# Reading a nanobody interface on a putative transcriptional regulator

A lysine, set between a leucine and a tyrosine, stands out on a mostly helical patch of the target, a putative transcriptional regulator from Enterobacteriaceae with an amidase domain and an AraC-type DNA-binding helix-turn-helix domain. The sequence used may be only one domain of it.

Target: MKMIVEPSGGSIAAPTTRLHIGLLLWPRFSLLALSGLMEALRNAAKCEKTRAFDITLISEHPDIPLCSNVGVSIRPDAAHAPPENFNYVAVIGGGLKYLAQGYPGDREYLAHAHHMNVPLIGIGTGSFVLAQEGLLNERRASIHPFHLEIFQHAFPQVYAEQGYDFINEGDVLTCPGGISTNYSGH

Starting nanobody: QVQLQESGGGLVQAGDSLRLSCAASGRTLSIFSMGWFRQAPGKEREFVAASFARNYYADSVKGRFTISRNNAKNTVYLQMNSLKPEDTAVYYCVARAPDVTDWTATPDEDSYWGQGTQVTVSS

Predicted starting complex, target first:
Amino acid sequence: MKMIVEPSGGSIAAPTTRLHIGLLLWPRFSLLALSGLMEALRNAAKCEKTRAFDITLISEHPDIPLCSNVGVSIRPDAAHAPPENFNYVAVIGGGLKYLAQGYPGDREYLAHAHHMNVPLIGIGTGSFVLAQEGLLNERRASIHPFHLEIFQHAFPQVYAEQGYDFINEGDVLTCPGGISTNYSGH
Amino acid sequence: QVQLQESGGGLVQAGDSLRLSCAASGRTLSIFSMGWFRQAPGKEREFVAASFARNYYADSVKGRFTISRNNAKNTVYLQMNSLKPEDTAVYYCVARAPDVTDWTATPDEDSYWGQGTQVTVSS
């Protein structure tokens, strides 16, 4: 499924920039977090009116559907493209128990993207994936309060914090989830 | 995807000590609670000990058993001292998601189990 977010409204001007986001979805990913990302990008496009977003769902195994935490399945758009083709690479996780089921190639892709200076975005438990790959060491990370103690215990080299909708460290960005700011749950 | 391998079981006398080990595969294990359950013949599996941010013990083993882990080796240990015949059981290593709030409950389908190691304590 190709996801394209366009600015809306009665604007006559075409978008002047397009930002490309490579998206990795972990097994049993949060469908709510995915929806929150899409809405955040839609709102950003509306506010700037000159910006559009292209989201490409990438996977080590593009022929295998990715199943969400609520049973909705999404077919990946493509295999791993060179990371420099994207302005950002984002990862959305599911429940912590499913993090071990992620593809090794997807983990390697995140590390490769970081090496190529493509900014990474950890959404929800996607921040755990980034931390497991050593990509958040010595950085601040915005972690959902429900996971904070677990995260701090597992990753003592990360400056984990709660209460922020978003923390941008330049090369990595973390968000506890778009809906987590609305106290949507565990 | 996570595989657990127990070792260290055997036949011992009452009052003896044994150390069980559980080696885990996979780089993601640091976020899991690691623990031990046991099953005596004809009985249901019961909680023994668990380790993550804190260590938890069943009342029947508190003070005699010590759980520890070596994250660098992806290994959890159960030091069993002052063994009693009622400690005779198959001991299972378990890895559970850390968001489990009741460590004494029987692990569900989302948990990873080892094959078990036999501990027999003769009187």

Structures and changes in binding are all predicted, and none is measured. Residues are numbered sequentially along each chain, without an antibody numbering scheme. Each variant is made from the baseline, the best design so far, and compared with it. The starting nanobody cannot be placed on the target with confidence.

## The CDR3 loop

What does Tyr112Leu, at the end of the binder's CDR3, do?

Result: Predicted affinity falls. An aromatic ring and its hydroxyl give way to a smaller aliphatic side chain. Neither design has a reliable position on the target, so contacts cannot explain the fall.

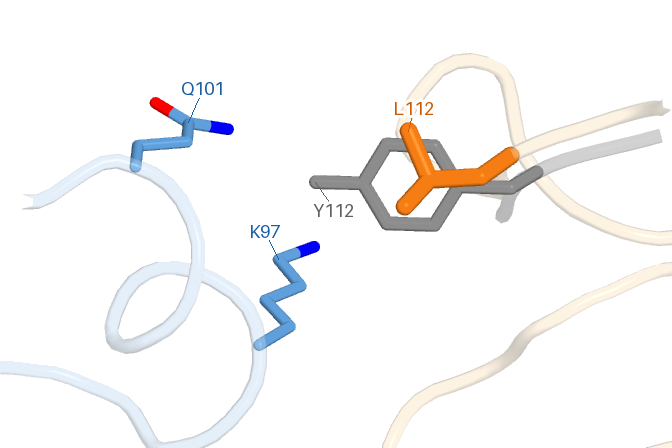
Tyr112Leu near target Lys97 and Gln101, with the old side chain gray, the new one orange and target residues blue. Dashes in these pictures mark polar contacts in a single prediction; a bond that most other predictions lack is treated as absent in the text.

How does Tyr112Ser fare at the same position?

Result: It ranks lower, and its placement is also uncertain. Serine keeps a hydroxyl but lacks the ring and reach of tyrosine. Together, these variants suggest that neither a hydrophobic group nor a hydroxyl alone is enough. Tyr112 stays.

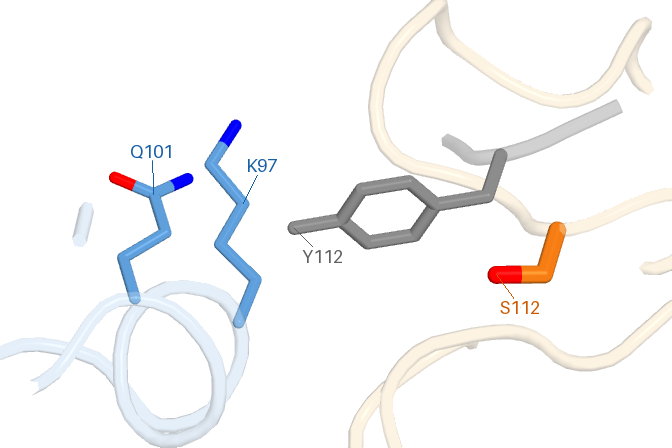
Tyr112Ser near target Lys97 and Gln101.

What about Asp110Tyr, nearby in CDR3?

Result: The modelled interaction gets weaker. A negative charge is traded for an aromatic ring, but with no dependable structure of the complex the reason is unknown. The baseline is unchanged.

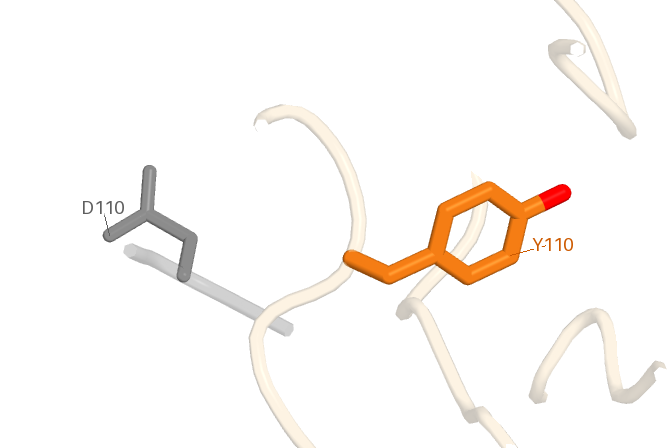
Asp110Tyr, with the old binder laid onto the new pose and no target residue close enough to draw.

What follows from Pro98Phe, early in CDR3?

Result: Predicted affinity drops, and the starting design remains the baseline. Phenylalanine adds bulk and removes proline's restraint on the backbone, but the binding geometry is too uncertain to blame either change.

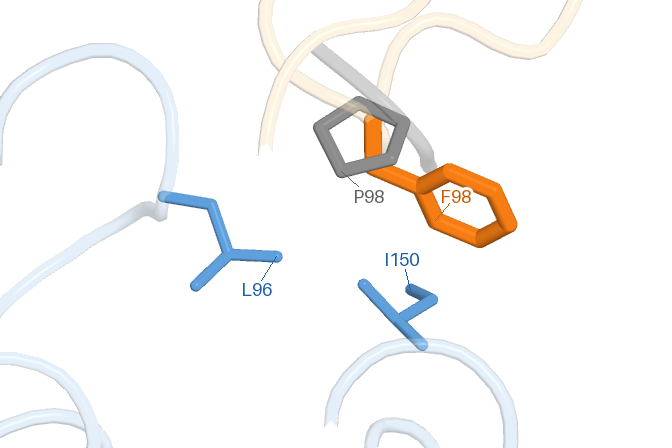
Pro98Phe near target Leu96 and Ile150.

## CDR1, CDR2 and the surface around target Ala154

How does the design respond to Ser30Arg in CDR1?

Result: Predicted affinity rises, and the variant becomes the baseline. A credible binding position now appears. Arg30 lies against target Ala154 and Phe155, while its backbone hydrogen-bonds to target Gln132. Arginine's long side chain probably covers nonpolar surface that serine cannot reach.

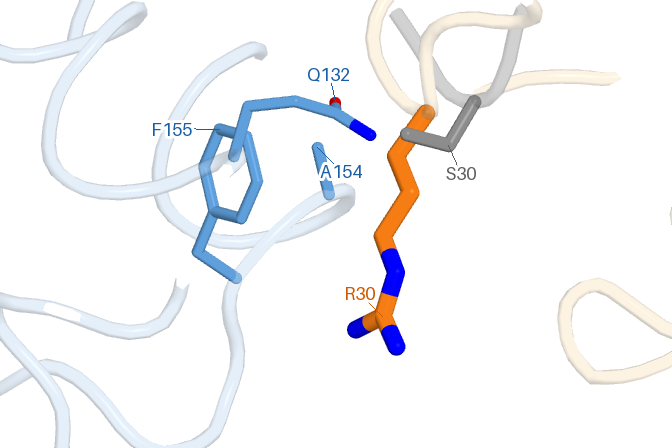
Ser30Arg with target Gln132, Ala154 and Phe155.

What happens when Ala53Ile in CDR2 is paired with Asp110Tyr?

Result: The pair ranks higher and is carried forward. Ala53 touches only target His153, whereas the larger, branched Ile53 also reaches target Glu149 and Ile150. Asp110's salt bridge with target Lys97 disappears, and Tyr110 finds no lasting partner. The wider packing in CDR2 is a plausible cause, but Ala53Ile is never tested alone.

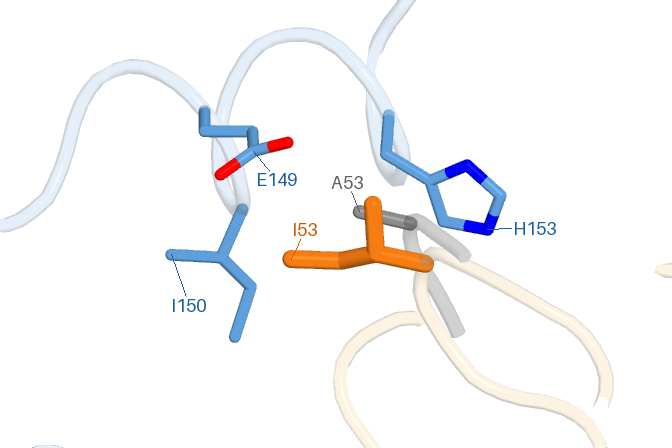
Ala53Ile with target Glu149, Ile150 and His153.

Where do Ile53Asn and Asp99Gln, in CDR2 and CDR3, take the design?

Result: Predicted affinity falls sharply, and the variant can no longer be placed reliably. In the baseline, Ile53 rests on target Glu149, Ile150 and His153, and Asp99 forms a salt bridge with target Lys97. Asparagine makes the first position polar and glutamine neutralizes the second. Either could be responsible, and neither is kept.

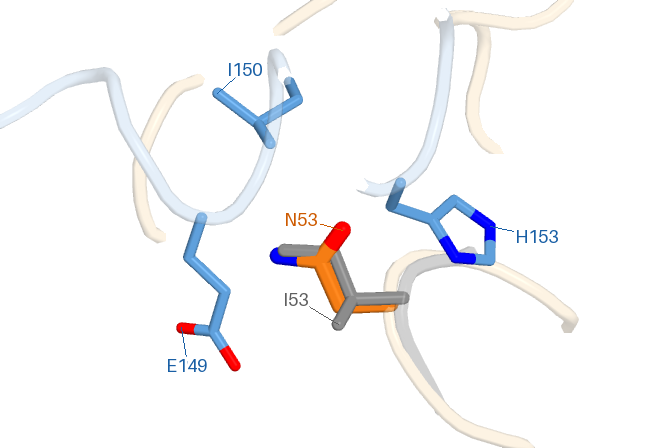
Ile53Asn near target Glu149, Ile150 and His153, with the variant laid onto the earlier design's pose.

What is the effect of Arg30Lys with Phe32Ser, both in CDR1?

Result: The modelled interaction gets much weaker, and the pair is discarded. In the baseline, Arg30 meets target Gln132, Ala154 and Phe155, and Phe32 covers target Ala100. The variant has no trustworthy placement. Lysine keeps the charge without arginine's flat guanidinium group, and serine removes an aromatic ring, so lost packing at either position may matter.

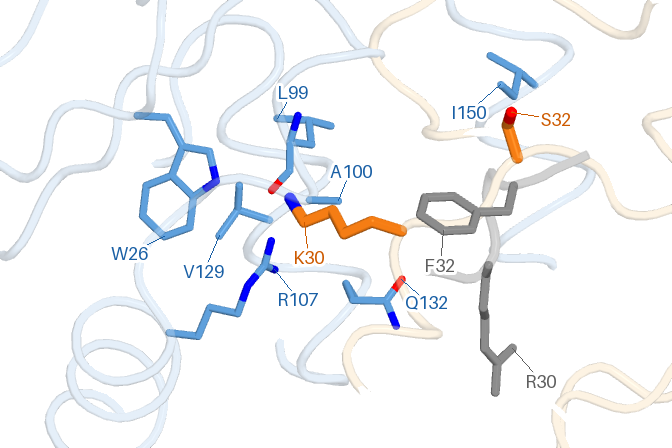
Arg30Lys and Phe32Ser laid onto the earlier design's pose, near target Trp26, Leu99, Ala100, Arg107, Val129, Gln132 and Ile150.

## The surface from target Leu96 to Glu133

What do Pro98Ala and Val100Ile do together in CDR3?

Result: Predicted affinity rises, and both enter the baseline. Pro98 sits against target Ile150, while Ala98 only grazes target Leu96 and Ile150. At binder position 100, a glancing contact with target Phe146 gives way to an equally light one with target Ile150. These contacts do not explain the gain, though removing proline may let the loop settle differently.

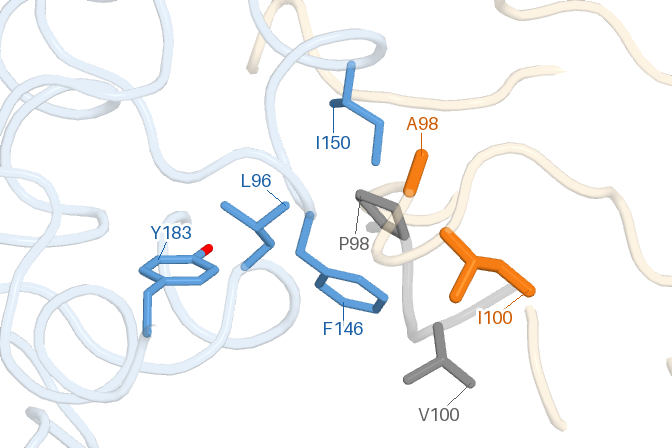
Pro98Ala and Val100Ile near target Leu96, Phe146, Ile150 and Tyr183.

And Leu29Trp in CDR1, combined with Ala105Ser in CDR3?

Result: The modelled interaction gets stronger, making this the new baseline. Leu29 contacts target Leu99, Ala100 and Gln132. The broad ring of Trp29 keeps these and extends to target Arg107 and Val129. Binder position 105 holds no stable contact before or after.

Elsewhere, binder Asp108 gains a salt bridge with target Lys97, and binder Tyr110 settles against target Tyr98 and Gln101. Tryptophan filling a largely nonpolar patch is the likelier explanation, although an indirect effect of Ser105 cannot be excluded.

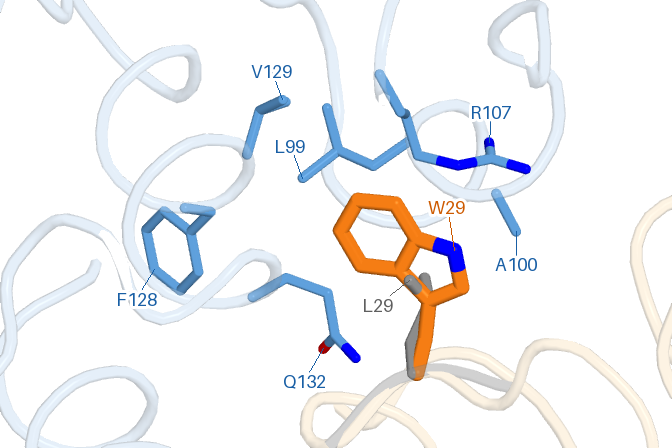
Leu29Trp with target Leu99, Ala100, Arg107, Phe128, Val129 and Gln132.

How do Asp108Tyr and Tyr110Val compare with this baseline?

Result: Predicted affinity is about the same, so the baseline stays. Asp108's salt bridge with target Lys97 goes, and Tyr108 makes no consistent contact. Tyr110 spans target Lys97, Tyr98 and Gln101, but the smaller Val110 meets only Tyr98. Binder Ile31 also leaves target Leu96 and Ile150. The contacts do not show why these losses cost so little, but this part of CDR3 seems tolerant.

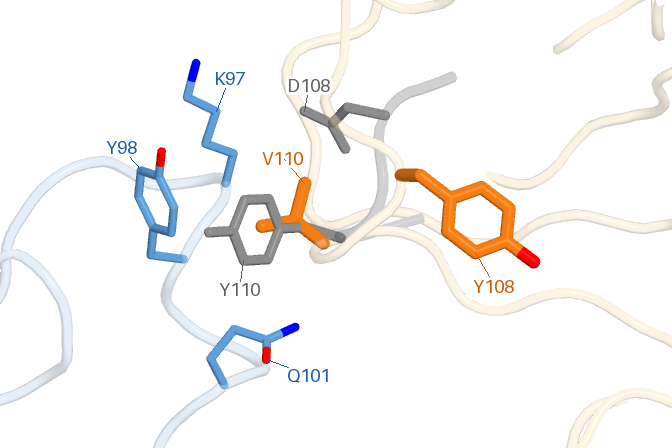
Tyr110Val and Asp108Tyr near target Lys97, Tyr98 and Gln101.

What comes of Arg27Trp in CDR1?

Result: It ranks far lower and is set aside. Arg27 forms a salt bridge with target Glu133 and lies against target Arg107, despite their like charges. Trp27 keeps no regular contact.

The rest of CDR1 is affected too: Arg30 loses target Ala154, Ile31 trades target Leu96 for Ala154, and Phe32 loses target Ala100. This single replacement suggests that Arg27 helps hold the loop in register, probably through a charge pairing that tryptophan cannot supply.

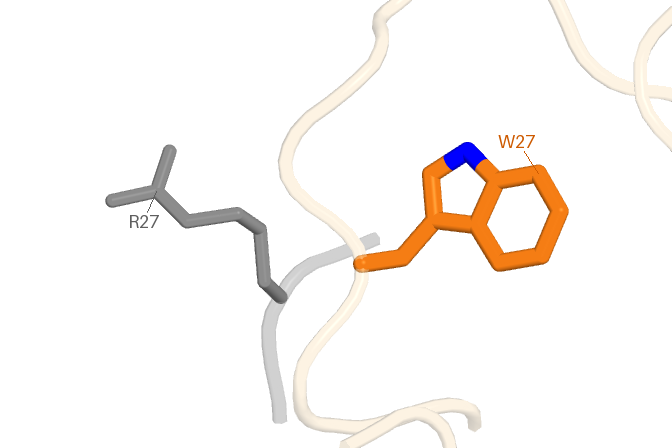
Arg27Trp, with the old binder laid onto the new pose and no target residue near enough to show.

## The three loops around target Leu96 and Ile150

What happens with Phe52Trp in CDR2 and Ala97Leu in CDR3?

Result: Predicted affinity falls steeply, and neither is retained. Like Phe52, Trp52 rests on target Ile150 and His153. Leu97 keeps Ala97's contact with target Lys97 and adds target Leu99 and Ala100. However, binder Ile31 loses target Leu96 and Ile150, and binder Asp108 loses its salt bridge with target Lys97.

The extra bulk may prop the interface apart. Similar losses accompany Asp108Tyr with Tyr110Val at little cost, though, so they do not fully explain this drop.

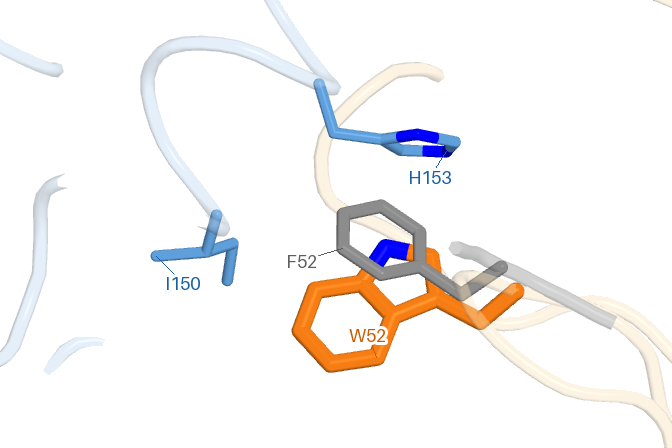
Phe52Trp with target Ile150 and His153.

How is Asp99Glu in CDR3 received?

Result: The modelled interaction gets far weaker, and Asp99 stays. In this baseline the aspartate lies against target Leu96, while the glutamate variant has no convincing position on the target. The charge is unchanged and the side chain is just one methylene longer, which points to a need for aspartate's precise size or its influence on loop shape.

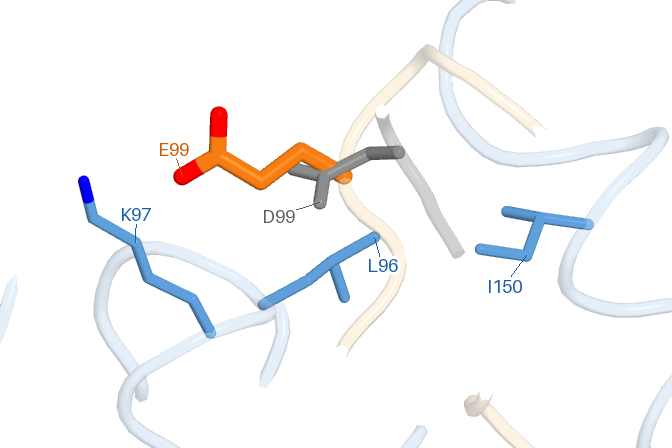
Asp99Glu near target Leu96, Lys97 and Ile150.

What if Trp29Leu and Arg30Ser restore the original CDR1?

Result: The variant ranks lower and is not adopted. Trp29's broad contact, from target Leu99 to Gln132, is gone, and Leu29 finds no steady hold. Ser30 still touches target Ala154 but lacks Arg30's contact with target Phe155 and its hydrogen bonds to target Gln132 and the Ala154 backbone.

Binder Thr28 also loses its backbone hydrogen bond to target Gln132, and binder Ile31 leaves target Ile150. The two large side chains appear to seat the loop, though their shares cannot be separated here.

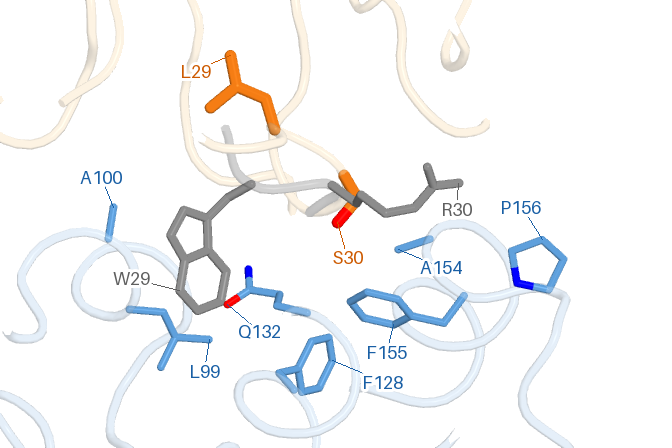
Trp29Leu and Arg30Ser near target Leu99, Ala100, Phe128, Gln132, Ala154, Phe155 and Pro156.

What do Phe52Val and Asp99Thr bring about?

Result: Predicted affinity falls a long way, and the baseline stands. Phe52 covers target Ile150 and His153, and Asp99 meets target Leu96, but the variant's placement is unreliable. Valine offers less surface than phenylalanine, and threonine is neutral and branched. Either may hurt, although every variant that replaces Asp99 ranks far lower.

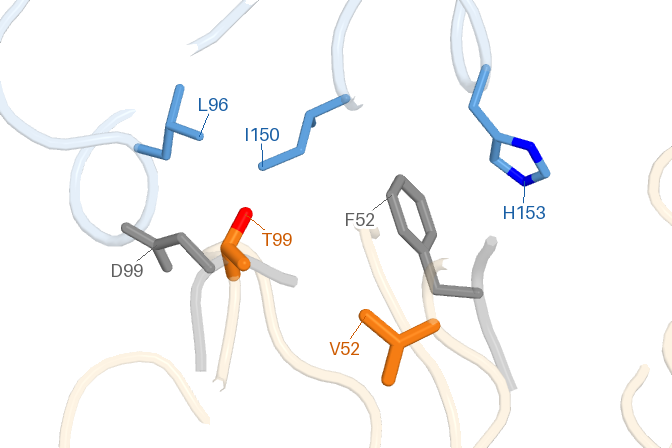
Asp99Thr and Phe52Val laid onto the earlier design's pose, near target Leu96, Ile150 and His153.

## The whole interface

The best design carries Leu29Trp, Ser30Arg, Ala53Ile, Pro98Ala, Val100Ile, Ala105Ser and Asp110Tyr. It ranks far higher than the start, and its interface is predicted with moderate confidence.

Final nanobody: QVQLQESGGGLVQAGDSLRLSCAASGRTWRIFSMGWFRQAPGKEREFVAASFIRNYYADSVKGRFTISRNNAKNTVYLQMNSLKPEDTAVYYCVARAADITDWTSTPDEYSYWGQGTQVTVSS

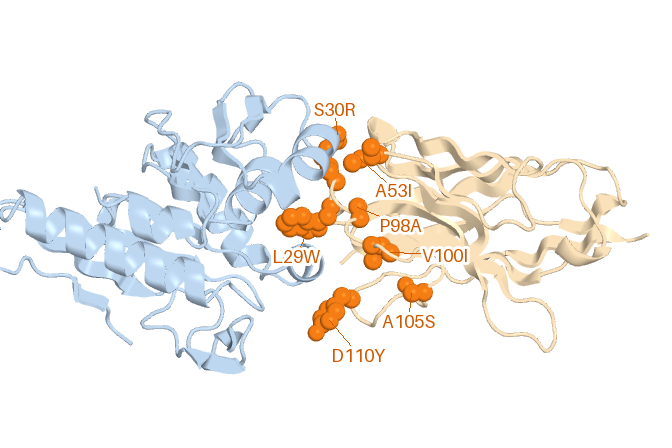
The final complex, with the target pale blue, the binder pale orange and side chains that differ from the start as orange spheres.

The predictions favor a binder anchored by CDR1. Arg27 supplies a positive charge for target Glu133, and Trp29 lays a large ring across target Leu99, Ala100 and Val129. Arg30 reaches target Ala154 and Phe155, while the backbones of Thr28 and Arg30 hydrogen-bond to target Gln132. Hydrophobic Ile31 meets target Leu96, Phe128 and Ile150, and Phe32 covers target Ala100.

In CDR2, they favor nonpolar Phe52 and Ile53 against the target helix bearing Ile150 and His153, with Arg54 forming a salt bridge to target Glu149. In CDR3, they favor small residues at 97 and 98, aspartate at 99, and Tyr112, which hydrogen-bonds to target Gln101. Binder positions 108 and 110, beside target Lys97, look more forgiving.

The clearest replacements to avoid are Arg27Trp and even the conservative Asp99Glu. Shrinking the CDR1 side chains, resizing Phe52, making position 53 polar and enlarging Ala97 also look unfavorable in the models, though that evidence comes from paired replacements.